The target is a metallopeptidase domain-containing protein from unclassified Candidatus Bathyarchaeota: MDRTRGFNDIFLLVKKAVYNSLGRRRVGLMLGLSDLPSNVAAYYTPGVIILNRKVLDKLRREVKDQRLFNSYLFHILLHEYLHSLGYDEGYAGELCYMVCRENLGDEHPATMMARYGISTVIPSLKNVEESLEEMTEPTLGKVELVKNFDSENVTYLA

The starting design is a minibinder of 67 residues: MEGYTPQEKKEKEFNDFLWEFFELSDEEQKEILDEIVKKKGGKPNLLWLFEHRKDNMEVLERVKARR

Computed backbone of the complex, before any changes:
Amino acid sequence: MDRTRGFNDIFLLVKKAVYNSLGRRRVGLMLGLSDLPSNVAAYYTPGVIILNRKVLDKLRREVKDQRLFNSYLFHILLHEYLHSLGYDEGYAGELCYMVCRENLGDEHPATMMARYGISTVIPSLKNVEESLEEMTEPTLGKVELVKNFDSENVTYLA
Amino acid sequence: MEGYTPQEKKEKEFNDFLWEFFELSDEEQKEILDEIVKKKGGKPNLLWLFEHRKDNMEVLERVKARR
């Protein structure tokens, strides 16, 4: 349950940042964890953000810096949230960088990931991309749905 | 457009289905998917489940009723 609260806290910060920069928001998203190809961080389907458990598990094993882990989550959830608002992959990436820069600054690890790629900031995630293109959606595997996602509790991003 | 929209209603229907579907056994999940794939075709990824959410929910209810 503590991990669930961490996802939700970061996601509320993502929603706040997008509203601040773009004036847009939505509700009713679900979060799930699933095993995807190891080169993919996440993907979006209508109403559902899926995070790659393989990448999260690798990150937890190999990175001890909680700020870096939270920055990864912010960046990935932001990217998928933009898809949920209707932006395609090319424009979502551009907006992801702009939103990160405006709300976190040029030197924040999430901003660096959005501009230069995840592996530039976290080399152990080599060749990991933010999202799937629609043409390569993975075969349905086991999905762990995250309870209490999109709750009202808010924690500052440190 | 952040209020209650037709798309958000579809997403809620899908969310309700997913909460029940992923609590079922692997065998029950396969049974549901196989029935609708046989009728509608396609590959049962998550987008496919969204597109066929009503049909899949109907089969799910029948599978649960056999318990």

The site is a largely hydrophobic surface formed by target strand residues M30, Y43, T45, V48 and I50 and loop residues P46, L140, V143 and L145. The binder lays its first and third helices against it, while binder E11 and D26 form salt bridges with target R26 and K142, respectively. All structures and binding outcomes here are computed predictions, not measurements. Each step edits the best design so far, called the parent sequence, and is judged against it.

## Step 1: L46K

Binder L46, in the third helix, rests against target Y43, T45, I50 and L140, and the edit makes it a lysine. L46K sharply weakens predicted affinity for the target and is dropped. The variant has no reliable placement, probably because a charged amine is costly to bury among these mostly nonpolar side chains.

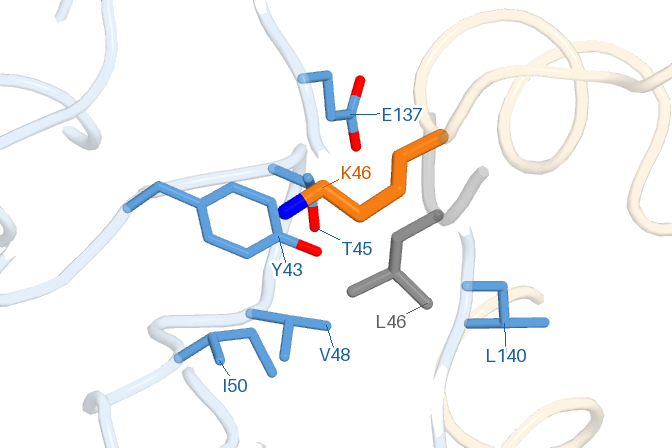
L46K laid onto the earlier pose, with the old side chain in gray, the new one in orange, and target residues including Y43, I50 and L140 in blue. Here and below, any dashes link polar atoms that lie close in one sampled model; a bond that most other predictions lack is treated as absent in the text.

## Step 2: E2R

E2R reverses a charge in the binder's N-terminal loop, where the glutamate makes no lasting contact with the target. After this edit, the binder is predicted to hold on more loosely than the parent sequence does, so E2 stays. No dependable pose emerges to explain the loss, although repulsion from target R24, R25 and R26 is one possibility.

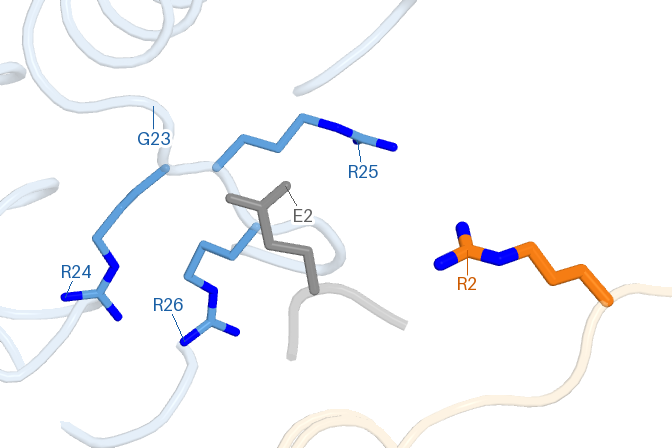
E2R laid onto the earlier pose, with target G23, R24, R25 and R26.

## Step 3: L18M/L46F

Binder L18, in the first helix, only grazes target M30, V48 and L145, while binder L46 sits on target Y43, T45, I50 and L140. L18M/L46F appears beneficial to predicted binding, and this variant becomes the parent sequence.

M18 now packs against the residues that leucine only grazed. F46 keeps target Y43, I50 and L140 and trades T45 for V143, and binder E23 gains a salt bridge with target K147. A flexible methionine and a broad ring plausibly fill the hydrophobic surface better, but the credit cannot be divided between them.

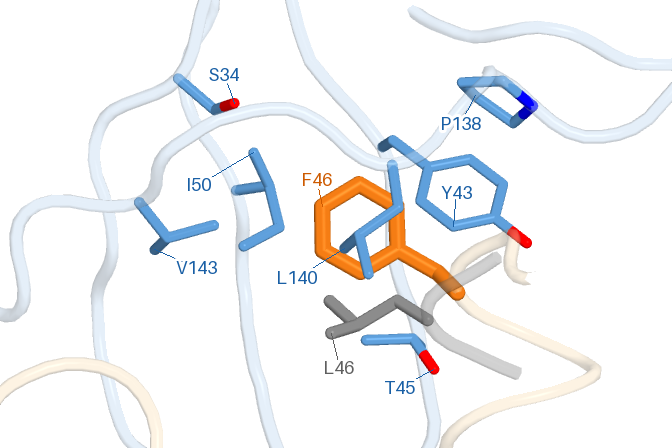
L46F among target residues including Y43, I50, L140 and V143.

## Step 4: M18I

The binder's new M18, lying against target M30, V48 and L145, is changed to isoleucine. When introduced into this binder, M18I severely impairs predicted binding, and methionine is retained. The model finds no convincing pose. Isoleucine is shorter and branches next to the backbone, so it may lack the reach and flexibility of methionine here.

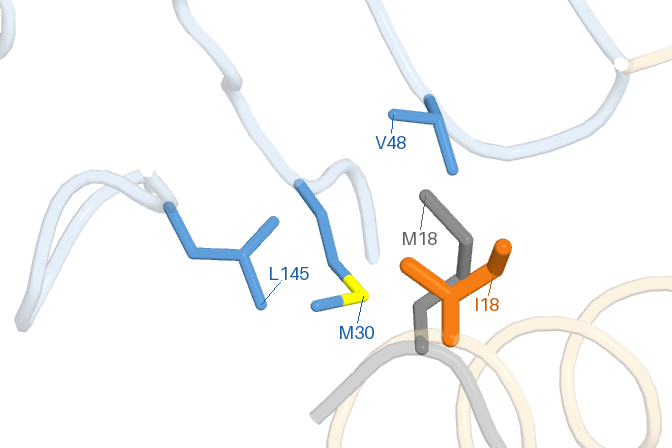
M18I with target M30, V48 and L145.

## Step 5: F22I/E23Y

In the binder's first helix, F22 touches target V143 and E23 pairs with target K147. F22I/E23Y, when placed in the parent sequence, shifts predicted binding very unfavorably, and neither edit is kept. The complex cannot be modelled with confidence. Tyrosine cannot make the salt bridge and isoleucine reshapes a hydrophobic contact, so either or both could be responsible.

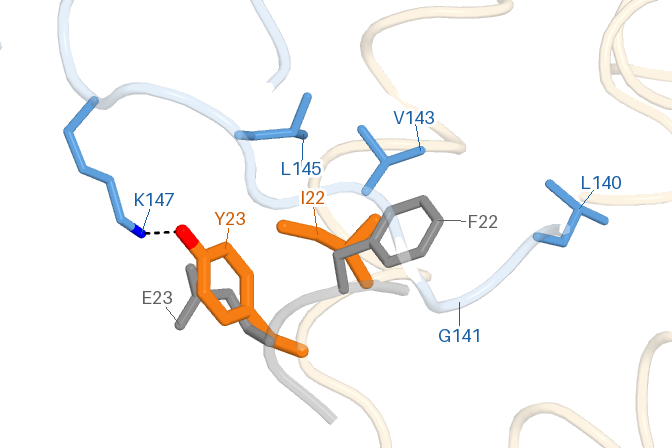
F22I/E23Y with target residues including V143, L145 and K147.

## Step 6: F14Y/F46L

F14Y adds a hydroxyl to the binder ring resting on target V48, and F46L restores leucine against target Y43, I50, L140 and V143. Together they greatly weaken predicted affinity and are discarded. There is no trustworthy pose to inspect. The hydroxyl may be buried without a partner, and leucine may fill less of the patch, but this step does not separate the effects.

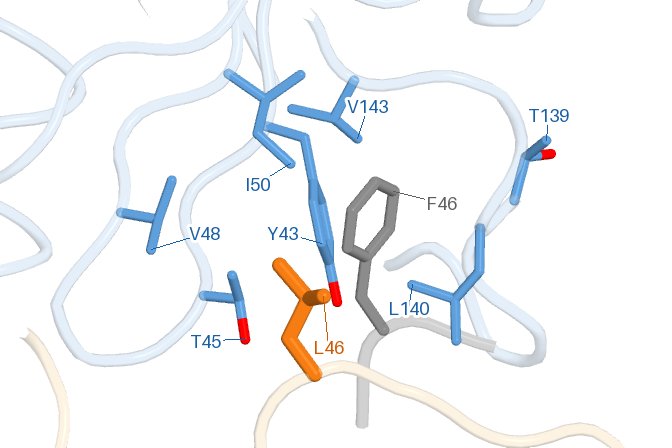
F46L with target residues including Y43, I50, L140 and V143.

## Step 7: N15Q

Binder N15, in the first helix, hydrogen bonds to the backbone of target G28 and leans on target M30. N15Q lengthens it by a methylene. After the edit, the binder is predicted to hold the target more tightly than the parent sequence does, and Q15 is carried forward.

Glutamine preserves those contacts and adds a hydrogen bond to the backbone of target G47. The extra reach probably lets the amide bridge the two target loops. The gain comes even though binder M18 loses its packing against target V48 and L145.

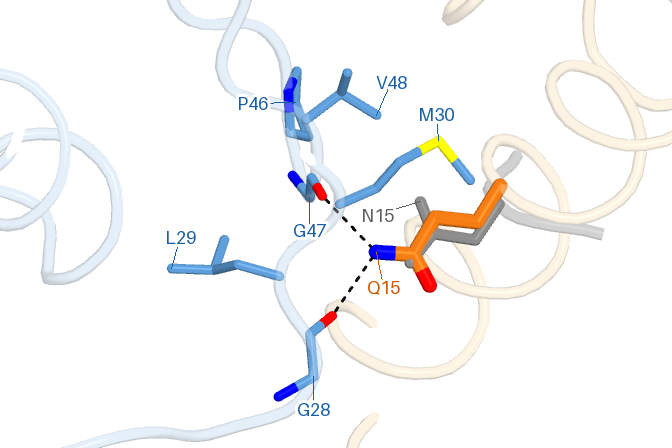
N15Q with target residues including G28, M30 and G47.

## Step 8: F14W/E23Y/N45Y

Binder F14 contacts target V48, binder E23 now only brushes target K147, and binder N45, in the loop before the third helix, lies against target E137. F14W/E23Y/N45Y appears highly detrimental to predicted binding, and the parent sequence stands.

The binder adopts a different pose. Its W14 meets target K16 and hydrogen bonds to target N103, its Y23 hydrogen bonds to target R67, and its Y45 skims target Y156. The added bulk may no longer fit the original site, and the new contacts evidently do not compensate.

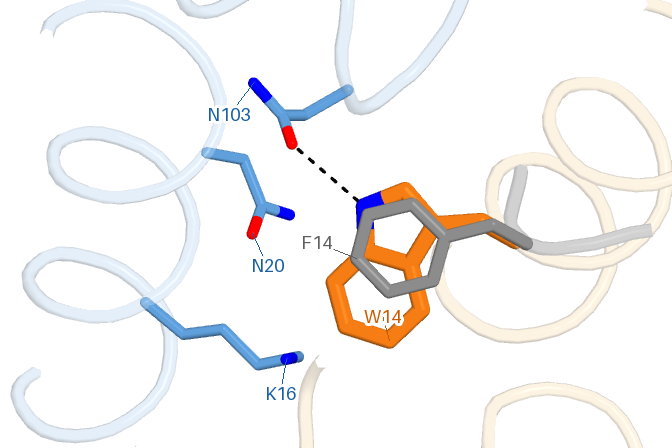
F14W with target K16, N20 and N103, the old binder laid onto the new pose.

## Step 9: E11Q/Q15W

Binder E11 pairs with target R26 and rests on target P46 and G47, while binder Q15 bonds to the target backbone at G28 and G47 and touches M30. When introduced together, E11Q/Q15W strongly impairs modelled binding and is set aside. No pose is well supported. The pair removes both the charge behind the salt bridge and the bridging amide, which probably undoes the polar anchoring of the first helix.

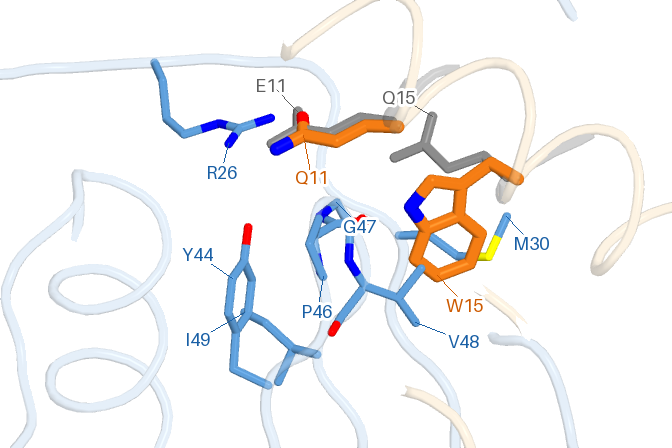
E11Q/Q15W laid onto the earlier pose, with target residues including R26, M30, P46 and G47.

## Step 10: E11I/F22W/F46Y

These edits replace binder E11, the partner of target R26, enlarge binder F22 beside target V143, and add a hydroxyl to binder F46 among target Y43, T45, I50, L140 and V143. Placed in the parent sequence, E11I/F22W/F46Y shifts computed binding far in the unfavorable direction and is not adopted. With no reliable pose, the lost salt bridge, crowding by tryptophan and a buried hydroxyl all remain possible causes.

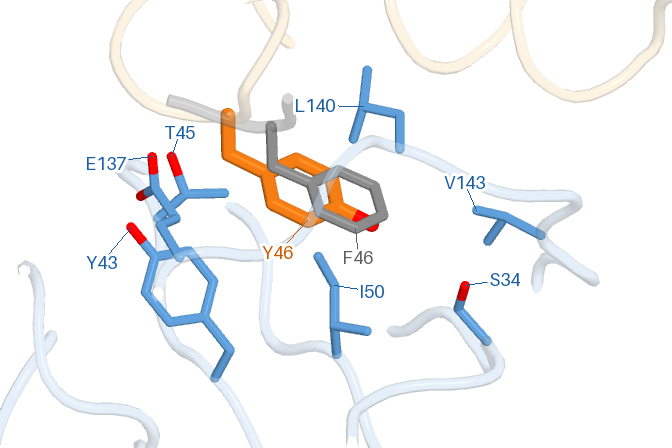
F46Y with target residues including Y43, T45, I50 and L140.

## Step 11: Q15M/L47F/L49I

Binder Q15 bonds to the target backbone at G28 and G47, and in the third helix binder L47 and L49 touch target E137 and L140, respectively. Q15M/L47F/L49I markedly weakens predicted affinity, so all three edits are dropped. The binder's placement becomes uncertain. Methionine cannot reproduce the amide's hydrogen bonds, which is a likely cost, though the altered shapes in the third helix may also matter.

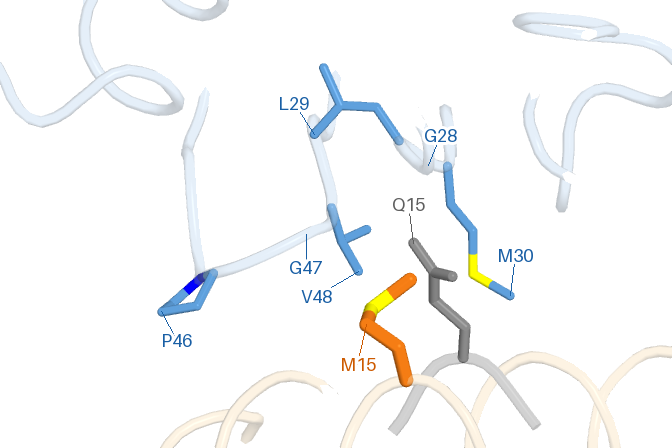
Q15M with target residues including G28, M30 and G47.

## Step 12: F46R

F46R puts arginine where the binder's ring meets target Y43, T45, I50, L140 and V143. After it, the binder is expected to hold on far more loosely than the parent sequence does, and phenylalanine stays.

Arginine still lies along target Y43 and T45 and reaches T139, but it gives up I50, L140 and V143. Binder L47 also loses target E137. As with lysine earlier, a charged group seems poorly suited to the aliphatic part of this patch.

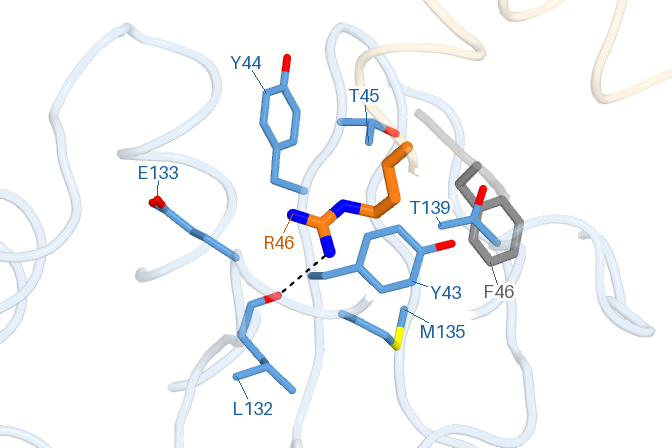
F46R with target residues including Y43, T45 and T139.

## Step 13: L49N

Binder L49 makes a leucine-to-leucine contact with target L140, and the edit substitutes a small polar amide. L49N appears very detrimental to predicted binding and is not kept.

N49 still touches target L140, and binder F46 even gains packing and a backbone-to-backbone hydrogen bond with target P138, so the contacts alone do not explain the loss. Asparagine may shield the target leucine less well or destabilize the binder's third helix.

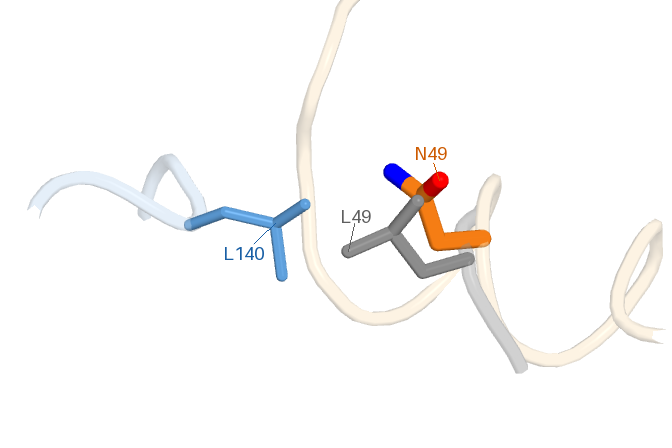
L49N beside target L140.

## Step 14: P44S/F46S

Binder loop residue P44 shares a backbone-to-backbone hydrogen bond with target L140, close to where binder F46 covers the patch around target Y43 and I50. When introduced into this binder, P44S/F46S badly impairs predicted binding, and both edits are discarded.

The pose changes, leaving S44 in faint contact with target V154 and S46 with target R25. Losing the ring probably removes a hydrophobic anchor, and losing proline may loosen the loop that positions it.

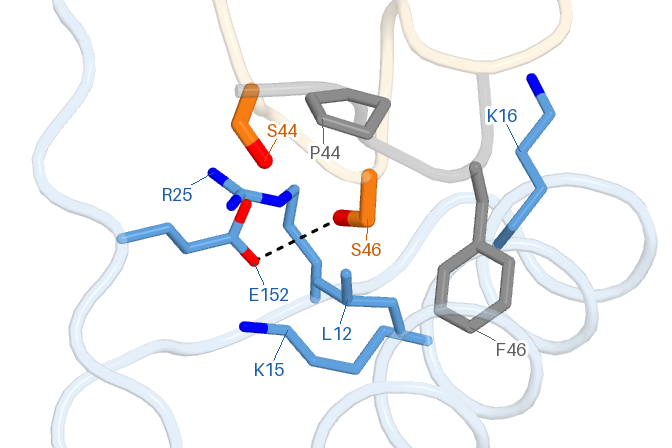
P44S/F46S with target residues including K16, R25 and E152, the old binder laid onto the new pose.

## Step 15: D26Y

Binder D26, in the second helix, forms a salt bridge with target K142. D26Y, when placed in the parent sequence, shifts predicted binding steeply for the worse, so aspartate remains.

Tyrosine lies against target G141 and K142. Binder E11 gains a hydrogen bond to the backbone of target G47, and binder F22 picks up target M30 and G32. However, binder W19 loses target K147, and binder N45 and L47 lose target E137. The new contacts apparently cannot repay the loss of the charge pair and that packing.

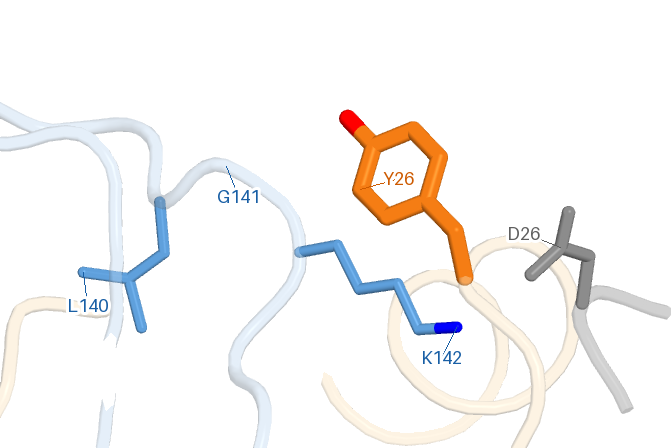
D26Y with target L140, G141 and K142.

## Step 16: F22V/L47K/N56L

Binder F22 touches target V143, binder L47 touches target E137, and binder N56, further along the third helix, has no persistent target contact. F22V/L47K/N56L improves predicted affinity, and all three edits enter the parent sequence.

V22 contacts target L145 as well as V143, K47 only skims target Y43 and T45, and L56 stays off the interface. Binder M18 gains target V143, and binder F46 gains target S34. The smaller valine may let the helices settle more closely, but no edit is isolated, and the other two could act through the binder's own fold or surface charge.

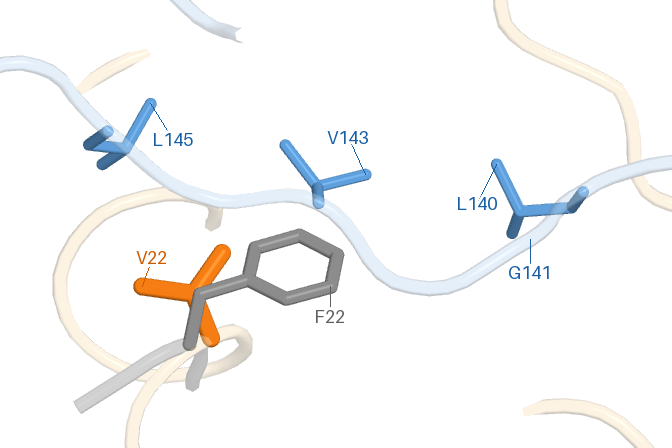
F22V with target L140, G141, V143 and L145.

## Step 17: L49Y

Binder L49, still against target L140, is changed to tyrosine. After L49Y, the binder is predicted to grip the target more loosely than the parent sequence does, and leucine is retained. The ring keeps the contact with target L140, but binder F46 loses target S34. Tyrosine may preserve some hydrophobic cover while nudging its neighbor, which would fit a milder penalty than asparagine incurs.

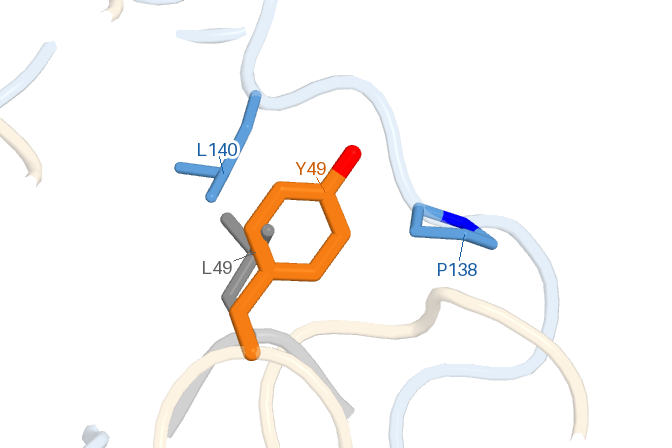
L49Y with target P138 and L140.

## Step 18: N45E/K47I

Binder N45 now hydrogen bonds to the backbone of target M135, and binder K47 lightly touches target Y43 and T45. N45E/K47I appears strongly detrimental to computed binding and is dropped.

E45 makes only marginal contact with target M135, while I47 packs against target Y43 and L132. Glutamate's side chain cannot donate a hydrogen bond and may be repelled by this acidic target loop, though a cost from removing the lysine cannot be excluded.

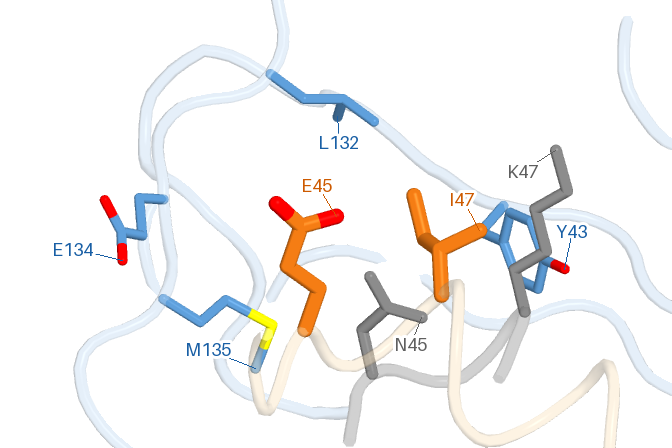
N45E/K47I with target Y43, L132, E134 and M135, the old binder laid onto the new pose.

## The resulting design

The best design carries N15Q/L18M/F22V/L46F/L47K/N56L. Its interface is modelled with confidence, and it is predicted to bind far better than the starting design.

Its sequence is: MEGYTPQEKKEKEFQDFMWEFVELSDEEQKEILDEIVKKKGGKPNFKWLFEHRKDLMEVLERVKARR

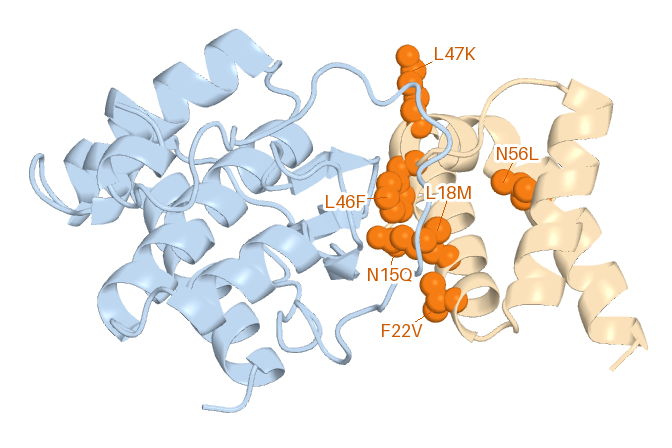
The whole final complex, with the target in pale blue, the binder in pale orange, and side chains that differ from the start as orange spheres.

## What this target wants

The predictions favor a hydrophobic center built on phenylalanine at binder position 46, which ends up against target S34, L36, Y43, T45, I50, L140 and V143. Around it they favor leucine at binder position 49 against target L140 and a flexible methionine at binder position 18. Valine suffices at binder position 22, at least alongside its companion edits. Binder F14, W19 and F50 complete the nonpolar face over target V48, M30, L145 and P46, though none is tested alone.

Toward the edges, the predictions favor polar groups with the reach and charge to meet specific partners. Binder Q15 spans the backbone of target G28 and G47, and binder D26 pairs with target K142, supported by a hydrogen bond from binder Q29. Binder E11 against target R26 and binder N45 against the backbone of target M135 also look worth keeping, although that evidence comes only from combined edits.

The predictions disfavor a positive charge at binder position 46, isoleucine at 18, asparagine or tyrosine at 49, and tyrosine in place of the acid at 26. Every variant that introduces tyrosine or tryptophan fares worse, often in company with other edits, which suggests that this site rewards a close fit more than added bulk.